# Editing an antibody Fv against a Gaiavirus HTH binding protein

The target is the HTH binding protein from Gaiavirus: MPQFIDDPRWSTENVSKIMQHNGIHSPADLAKAIPISRATLYRAFGTNWSGRATERLVEAIAVRFRVPSYLLVKESPCSAPQPTKRPESGKRNRSGSRGDR

The starting Fv, with its heavy chain (HC) and light chain (LC) each numbered sequentially: VH: EVQLVESGGGLVQPGGSLRLSCAASGFTFSDYSMSWVRQAPGKGLEWVSLILAPLGVIYYADSVKGRFTISRDNSKNTLYLQMNSLRAEDTAVYYCAREAHTETADYFDVWGQGTLVTVSS VL: DIQMTQSPSSLSASVGDRVTITCQASQDISTQLNWYQQKPGKAPKLLIYDATKLQTGVPSRFSGSGSGTDFTFTISSLQPEDIATYYCQQSKSSSLTFGQGTKVEIK

Predicted structure:
Amino acid sequence: MPQFIDDPRWSTENVSKIMQHNGIHSPADLAKAIPISRATLYRAFGTNWSGRATERLVEAIAVRFRVPSYLLVKESPCSAPQPTKRPESGKRNRSGSRGDR
Amino acid sequence: EVQLVESGGGLVQPGGSLRLSCAASGFTFSDYSMSWVRQAPGKGLEWVSLILAPLGVIYYADSVKGRFTISRDNSKNTLYLQMNSLRAEDTAVYYCAREAHTETADYFDVWGQGTLVTVSS
Amino acid sequence: DIQMTQSPSSLSASVGDRVTITCQASQDISTQLNWYQQKPGKAPKLLIYDATKLQTGVPSRFSGSGSGTDFTFTISSLQPEDIATYYCQQSKSSSLTFGQGTKVEIK
Repeated sequence: MPQFIDDPRWSTENVSKIMQHNGIHSPADLAKAIPISRATLYRAFGTNWSGRATERLVEAIAVRFRVPSYLLVKESPCSAPQPTKRPESGKRNRSGSRGDR
Repeated sequence: EVQLVESGGGLVQPGGSLRLSCAASGFTFSDYSMSWVRQAPGKGLEWVSLILAPLGVIYYADSVKGRFTISRDNSKNTLYLQMNSLRAEDTAVYYCAREAHTETADYFDVWGQGTLVTVSS
Repeated sequence: DIQMTQSPSSLSASVGDRVTITCQASQDISTQLNWYQQKPGKAPKLLIYDATKLQTGVPSRFSGSGSGTDFTFTISSLQPEDIATYYCQQSKSSSLTFGQGTKVEIK
């Protein structure tokens, strides 16, 4: 289950390839294939399948099109280890690491 | 006009290896996801592996994971299944199948005639 | 994995009879259920996709219904050429599964 600290950007290249392959030319078409409203999809995708990706949307698309979630987004900055819950996030030095729970 | 033709089946000992090929014609091969489905003698259909277009995402049935490798060569319109560490329970007719899609569905719309793999001592 | 259970395992019917086969999924698969026909010694052939949609060239005596977990396949008037084993298959998961098959014979 992917964890998003800051909502990542869509991988416009991968998302557009999946959508074009499936005959989905707009967020309205996508709304026919997944249980997310047209309004939500238009807000989530800018022009050309771009914008910010929420965890819920990423999961819905990943399930429908049978792709791993990580292929749908650009690589997120890894949460730095902090006096945080994540062991990987040791220092939030230069990276702008994850700091939430 | 759309055809899938499997080849490479035969008799092999347990622990052996075999590579199956599926030659595709009559359609734009790279536009389609492709799958292997097998059928042991007198038994039902069992899905083996799937390679998804356009990103090349690959999935395997648990029974073959780590032993079988699906691949494709779009320049040759050919799907492959490399089968290693073969076992008696891998004995089956192996079908190549093309996966068609709509906005809401995926389904195997074209099948080859199959190639028989027999694994026995 | 999503398990698909077909009923019955086999049946025998007369030409002209209405034949009904059911398929039950172990979890909700929406309409992502397909039906295939396999005649003895032949490759499977797609009949119905997305629960209800007839593949091109398939006779209208074949139909499908259902959504969620319970699906039905119907032959409205059995013909001699319909002797075959019929399989349902879910495509909701990336780990695809088939039902065990239903063998249909003519009395």

All structures and binding changes here are computed predictions, not laboratory measurements.

## Design 1: HC E103→A

HC E103, in CDR-H3, hydrogen-bonds through its backbone to target R64 and lies near the like-charged target D29. Does predicted binding drop with alanine here?

Result: Yes, it drops sharply, and the starting design stays. No reliable pose emerges, so contacts cannot explain why removing an apparent charge repulsion hurts in this setting.

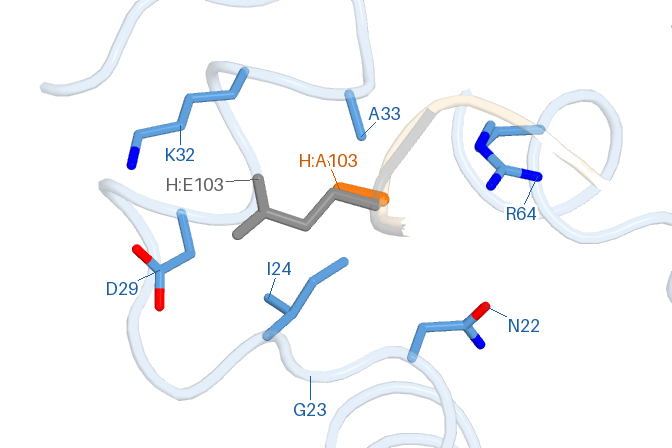
HC E103→A on the earlier pose, with the old side chain gray, the new one orange, and target residues including I24, D29 and R64 blue. Here and below, any dashes link polar atoms that lie close in one sampled model; only those that persist from model to model count as bonds in the text.

## Design 2: HC D106→L

HC D106, in CDR-H3, forms salt bridges with target R64 and R66. Is leucine likely to hurt the interaction?

Result: Yes, it is predicted to hurt badly and is dropped. The complex cannot be modelled with confidence. The arginines probably need a negative partner, which leucine cannot supply.

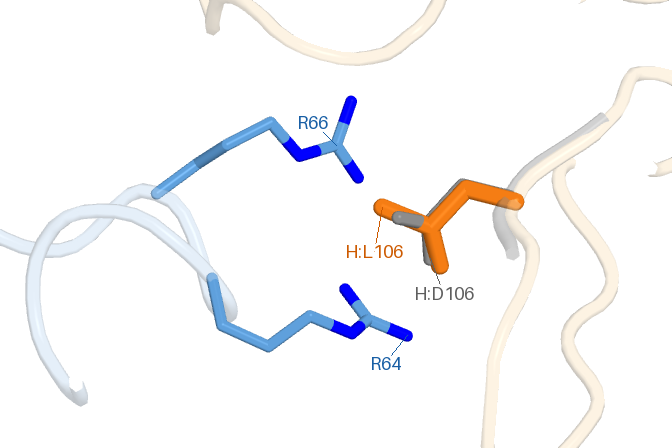
HC D106→L on the earlier pose, with target R64 and R66.

## Design 3: HC A53→V

HC A53, in CDR-H2, only grazes target H21. True or false: the valine variant and the best design so far should bind about equally?

Result: False; the variant is predicted to bind better and is carried forward. Valine packs against target H21, although the HC D31 backbone loses its hydrogen bond to that residue. The larger side chain probably fills space beside the ring, outweighing the loss.

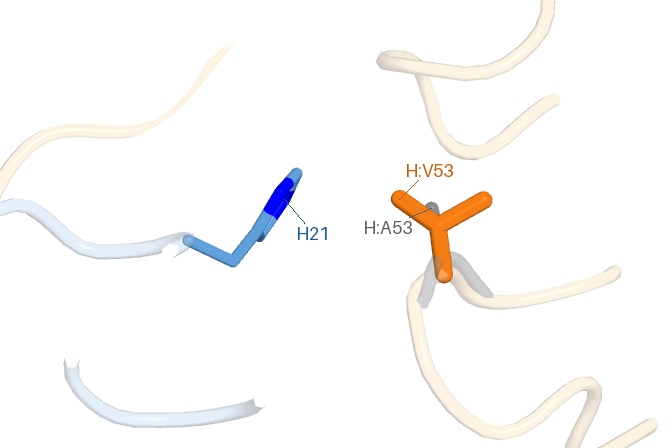
HC A53→V beside target H21, with the old binder overlaid on the new pose.

## Design 4: LC S91→R

LC S91, in CDR-L3, makes marginal contact with target R66. With arginine here, is predicted binding better, worse or the same?

Result: Far worse, so serine stays. The variant has no dependable pose. A bulky positive side chain may crowd and repel target R64 and R66.

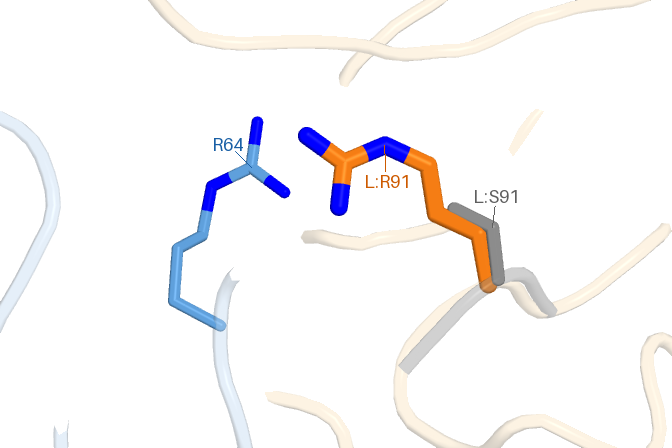
LC S91→R on the earlier pose, with target R64.

## Design 5: HC I58→Y

HC I58, in CDR-H2, has no lasting contact with the target. In which direction, if any, does tyrosine move predicted binding?

Result: Downward, and the edit is discarded. Tyrosine makes no stable contact either, but the pose shifts and HC P54 loses its packing against target I18. The larger ring may disturb how the loop presents its contacting residues.

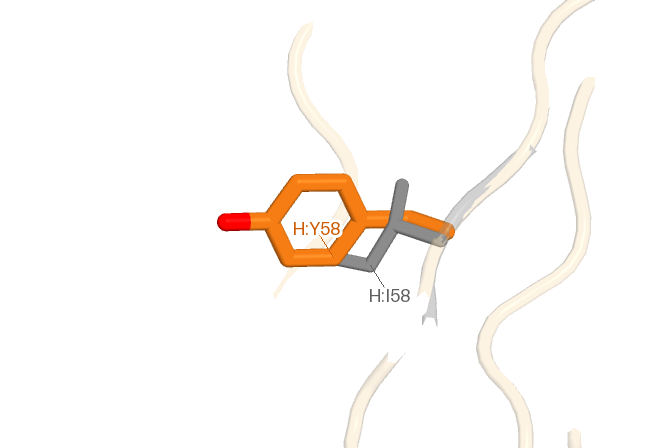
HC I58→Y, with the old binder overlaid on the new pose and no target residue close enough to draw.

## Design 6: HC H101→N

HC H101, in CDR-H3, rests against target H21 and N22 and hydrogen-bonds to the H21 backbone. Does modelled binding drop with asparagine?

Result: No, it climbs, and the edit joins HC V53 in the best design so far. Asparagine keeps the backbone bond and the packing at target H21, while adding hydrogen bonds to the H21 and N22 side chains. Its compact amide, both donor and acceptor, seems to suit this polar patch.

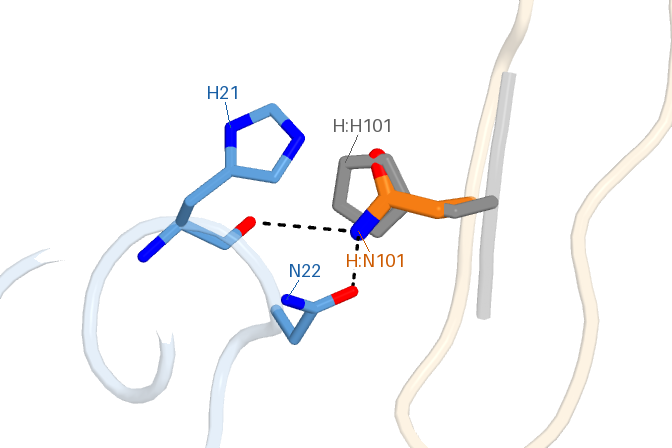
HC H101→N with target H21 and N22.

## Design 7: HC E103→A alongside HC V53 and N101

HC E103 now leans on target I24, still near target D29 and still bonded through its backbone to target R64. Is alanine likely to hurt the interaction in this background?

Result: No, it is predicted to help, and it is kept. Alanine preserves the packing and backbone bond while removing the negative charge near D29, the likely source of the gain. The same edit fares badly in the starting design, so its benefit apparently depends on HC V53, HC N101 or both.

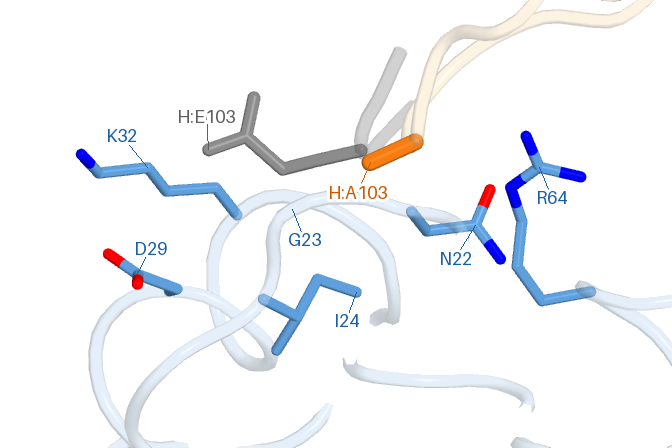
HC E103→A with target residues including I24, D29 and R64.

## Design 8: HC D31→Y

HC D31, in CDR-H1, now just brushes target H21. True or false: the tyrosine variant and the best design so far should bind about equally?

Result: True, predicted binding is about equal, and aspartate stays. Tyrosine also only skims H21, suggesting that this side chain is too peripheral to contribute much.

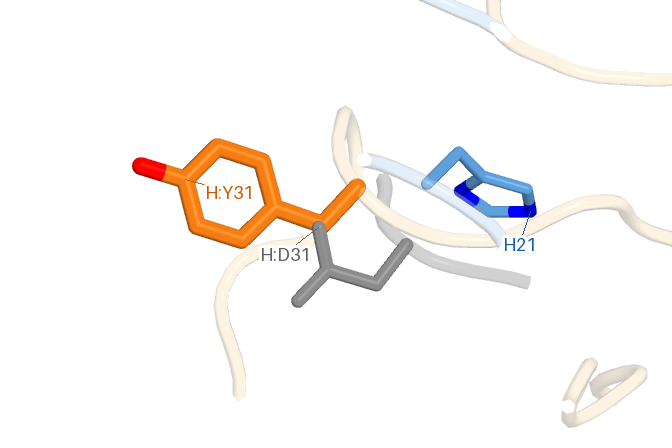
HC D31→Y with target H21.

## Design 9: HC T104→I

HC T104, in CDR-H3, sits against target A33. Is the isoleucine variant expected to bind better, worse or the same?

Result: About the same, so threonine remains. Isoleucine exchanges the A33 packing for glancing contacts with target K32 and R64. Neither arrangement appears decisive.

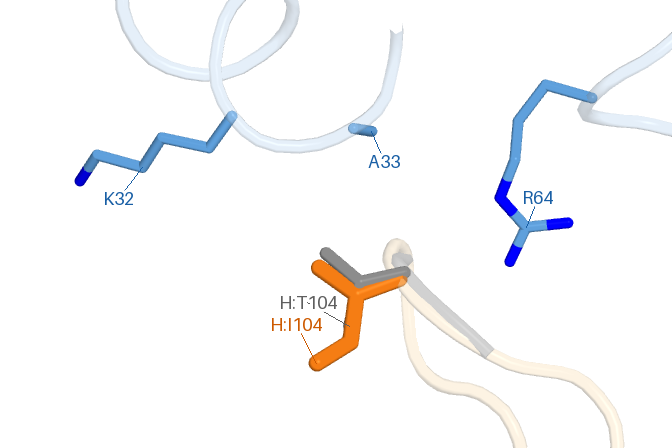
HC T104→I with target K32, A33 and R64.

## Design 10: HC L55→N

HC L55, in CDR-H2, nestles against target N14, I18 and L71. Which way, if at all, does asparagine move predicted binding?

Result: Steeply downward, and leucine is retained. The binder adopts a different pose, with asparagine faintly touching target Y42 and G46. A polar amide is probably a poor partner for the hydrophobic I18 and L71.

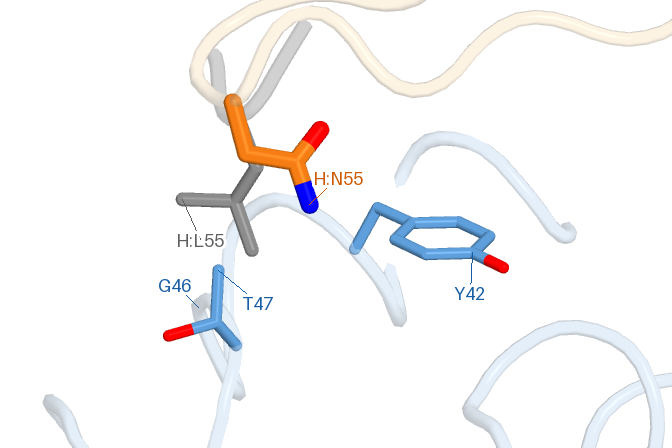
HC L55→N near target Y42, G46 and T47, with the old binder overlaid on the new pose.

## Design 11: HC P54→I

HC P54, in CDR-H2, lies against the helical target residues K17, I18 and H21. Does predicted binding drop with isoleucine?

Result: Yes, it drops, and proline stays. Isoleucine still packs against I18 and H21 but no longer K17, and the backbone bond from HC T102 to target R64 disappears. Proline's rigid ring may shape the loop to fit the helix in a way that hydrophobic bulk alone cannot.

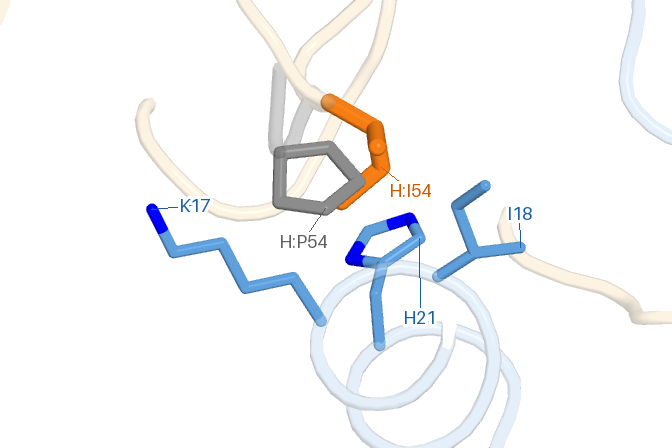
HC P54→I with target K17, I18 and H21.

## Design 12: LC K53→S

LC K53, in CDR-L2, makes no consistent contact with the target. Is serine likely to hurt the interaction?

Result: No, the modelled interaction stays about the same, and the edit is not adopted. Serine does not engage the target either, which probably explains why losing the charge matters little.

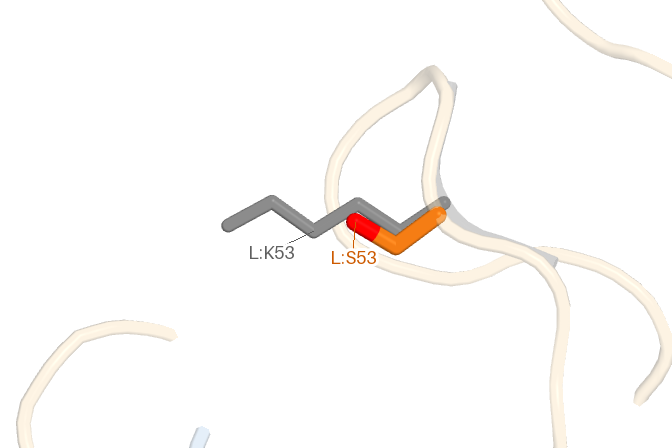
LC K53→S, with no target residue near enough to show.

## Design 13: HC Y59→F

HC Y59, in CDR-H2, packs against target R66 and hydrogen-bonds to its backbone. True or false: the phenylalanine variant and the best design so far should bind about equally?

Result: False; the variant is predicted to bind far worse and is set aside. The ring still meets R66, but the hydrogen bond is gone and the pose shifts. Since only the hydroxyl is removed, its bond probably helps anchor the binder.

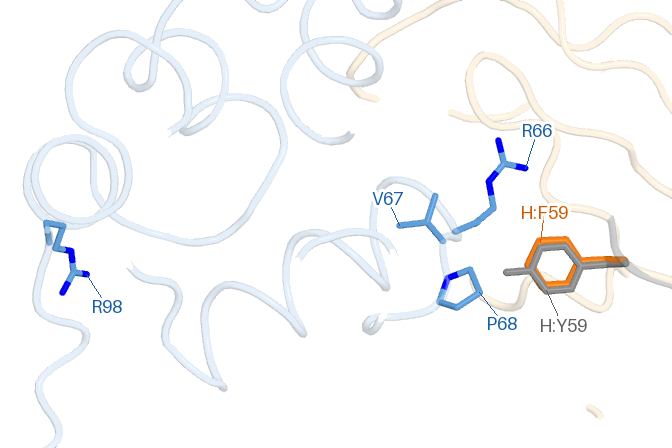
HC Y59→F with target R66, V67, P68 and R98.

## Design 14: HC L55→K

HC L55 contacts target N14, I18 and L71 in the best design so far. With lysine here, is predicted binding better, worse or the same?

Result: Much worse, so leucine stays. There is no trustworthy pose to inspect. Taken with the asparagine variant, this suggests that the patch needs a nonpolar partner; nearby target K17 may also repel lysine.

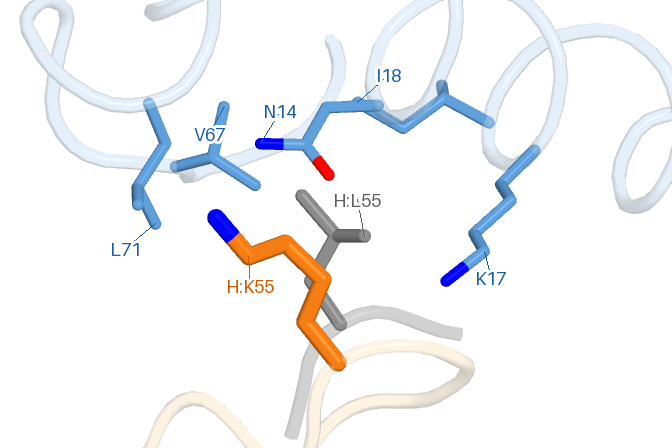
HC L55→K on the earlier pose, with target N14, K17, I18, V67 and L71.

## Design 15: HC P54→E

HC P54 packs against target I18, H21 and the positively charged K17. In which direction, if any, does glutamate move computed binding?

Result: Downward, and the edit is left out. Glutamate keeps the I18 contact and gains a hydrogen bond to target N22, but loses the K17 and H21 packing and forms no salt bridge. As with isoleucine, the likely cost is losing proline's shape.

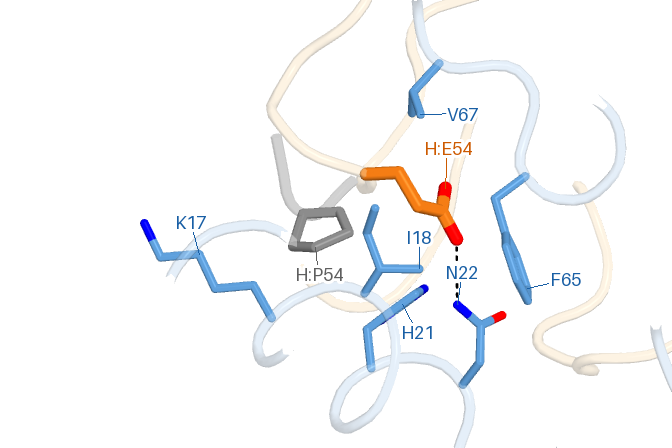
HC P54→E with target residues including K17, I18, H21 and N22.

## The final design: HC A53→V, H101→N and E103→A

The best design overall is predicted to bind far better than the start, with a confidently modelled interface: VH: EVQLVESGGGLVQPGGSLRLSCAASGFTFSDYSMSWVRQAPGKGLEWVSLILVPLGVIYYADSVKGRFTISRDNSKNTLYLQMNSLRAEDTAVYYCAREANTATADYFDVWGQGTLVTVSS VL: DIQMTQSPSSLSASVGDRVTITCQASQDISTQLNWYQQKPGKAPKLLIYDATKLQTGVPSRFSGSGSGTDFTFTISSLQPEDIATYYCQQSKSSSLTFGQGTKVEIK

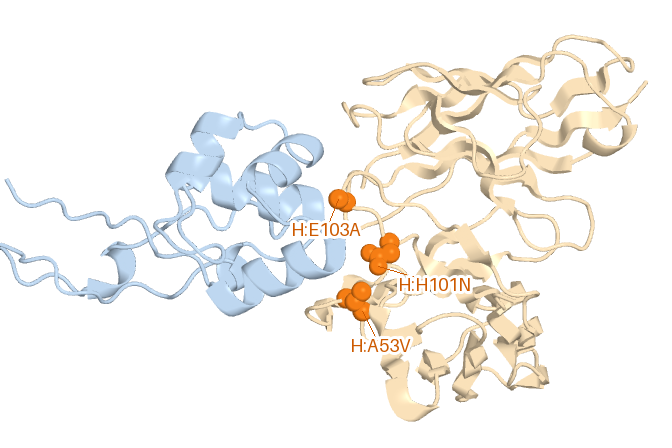
The final complex, with the target pale blue, the binder pale orange and the side chains that differ from the start as orange spheres.

What does this target want from a binder?

The predictions favor acidic partners for target R64 and R66. HC D106 forms salt bridges with both, and HC E99, never edited, pairs with R66. They also favor tyrosine at HC 59, whose hydroxyl reaches the R66 backbone.

Around target I18, H21 and L71, they favor closely fitting nonpolar side chains: valine at HC 53, proline at HC 54 and leucine at HC 55. A compact amide at HC 101 suits target H21, keeping its hydrogen bond to that side chain in the final model. With HC V53 and N101 present, a small neutral residue is preferred at HC 103, near target D29.

The predictions argue against polar or charged residues at HC 55, replacing HC P54, removing the HC Y59 hydroxyl or HC D106 charge, and placing arginine at LC 91. Tyrosine at HC 58 is also disfavored despite making no steady contact, whereas the edits tried at HC 31, HC 104 and LC 53 make little predicted difference.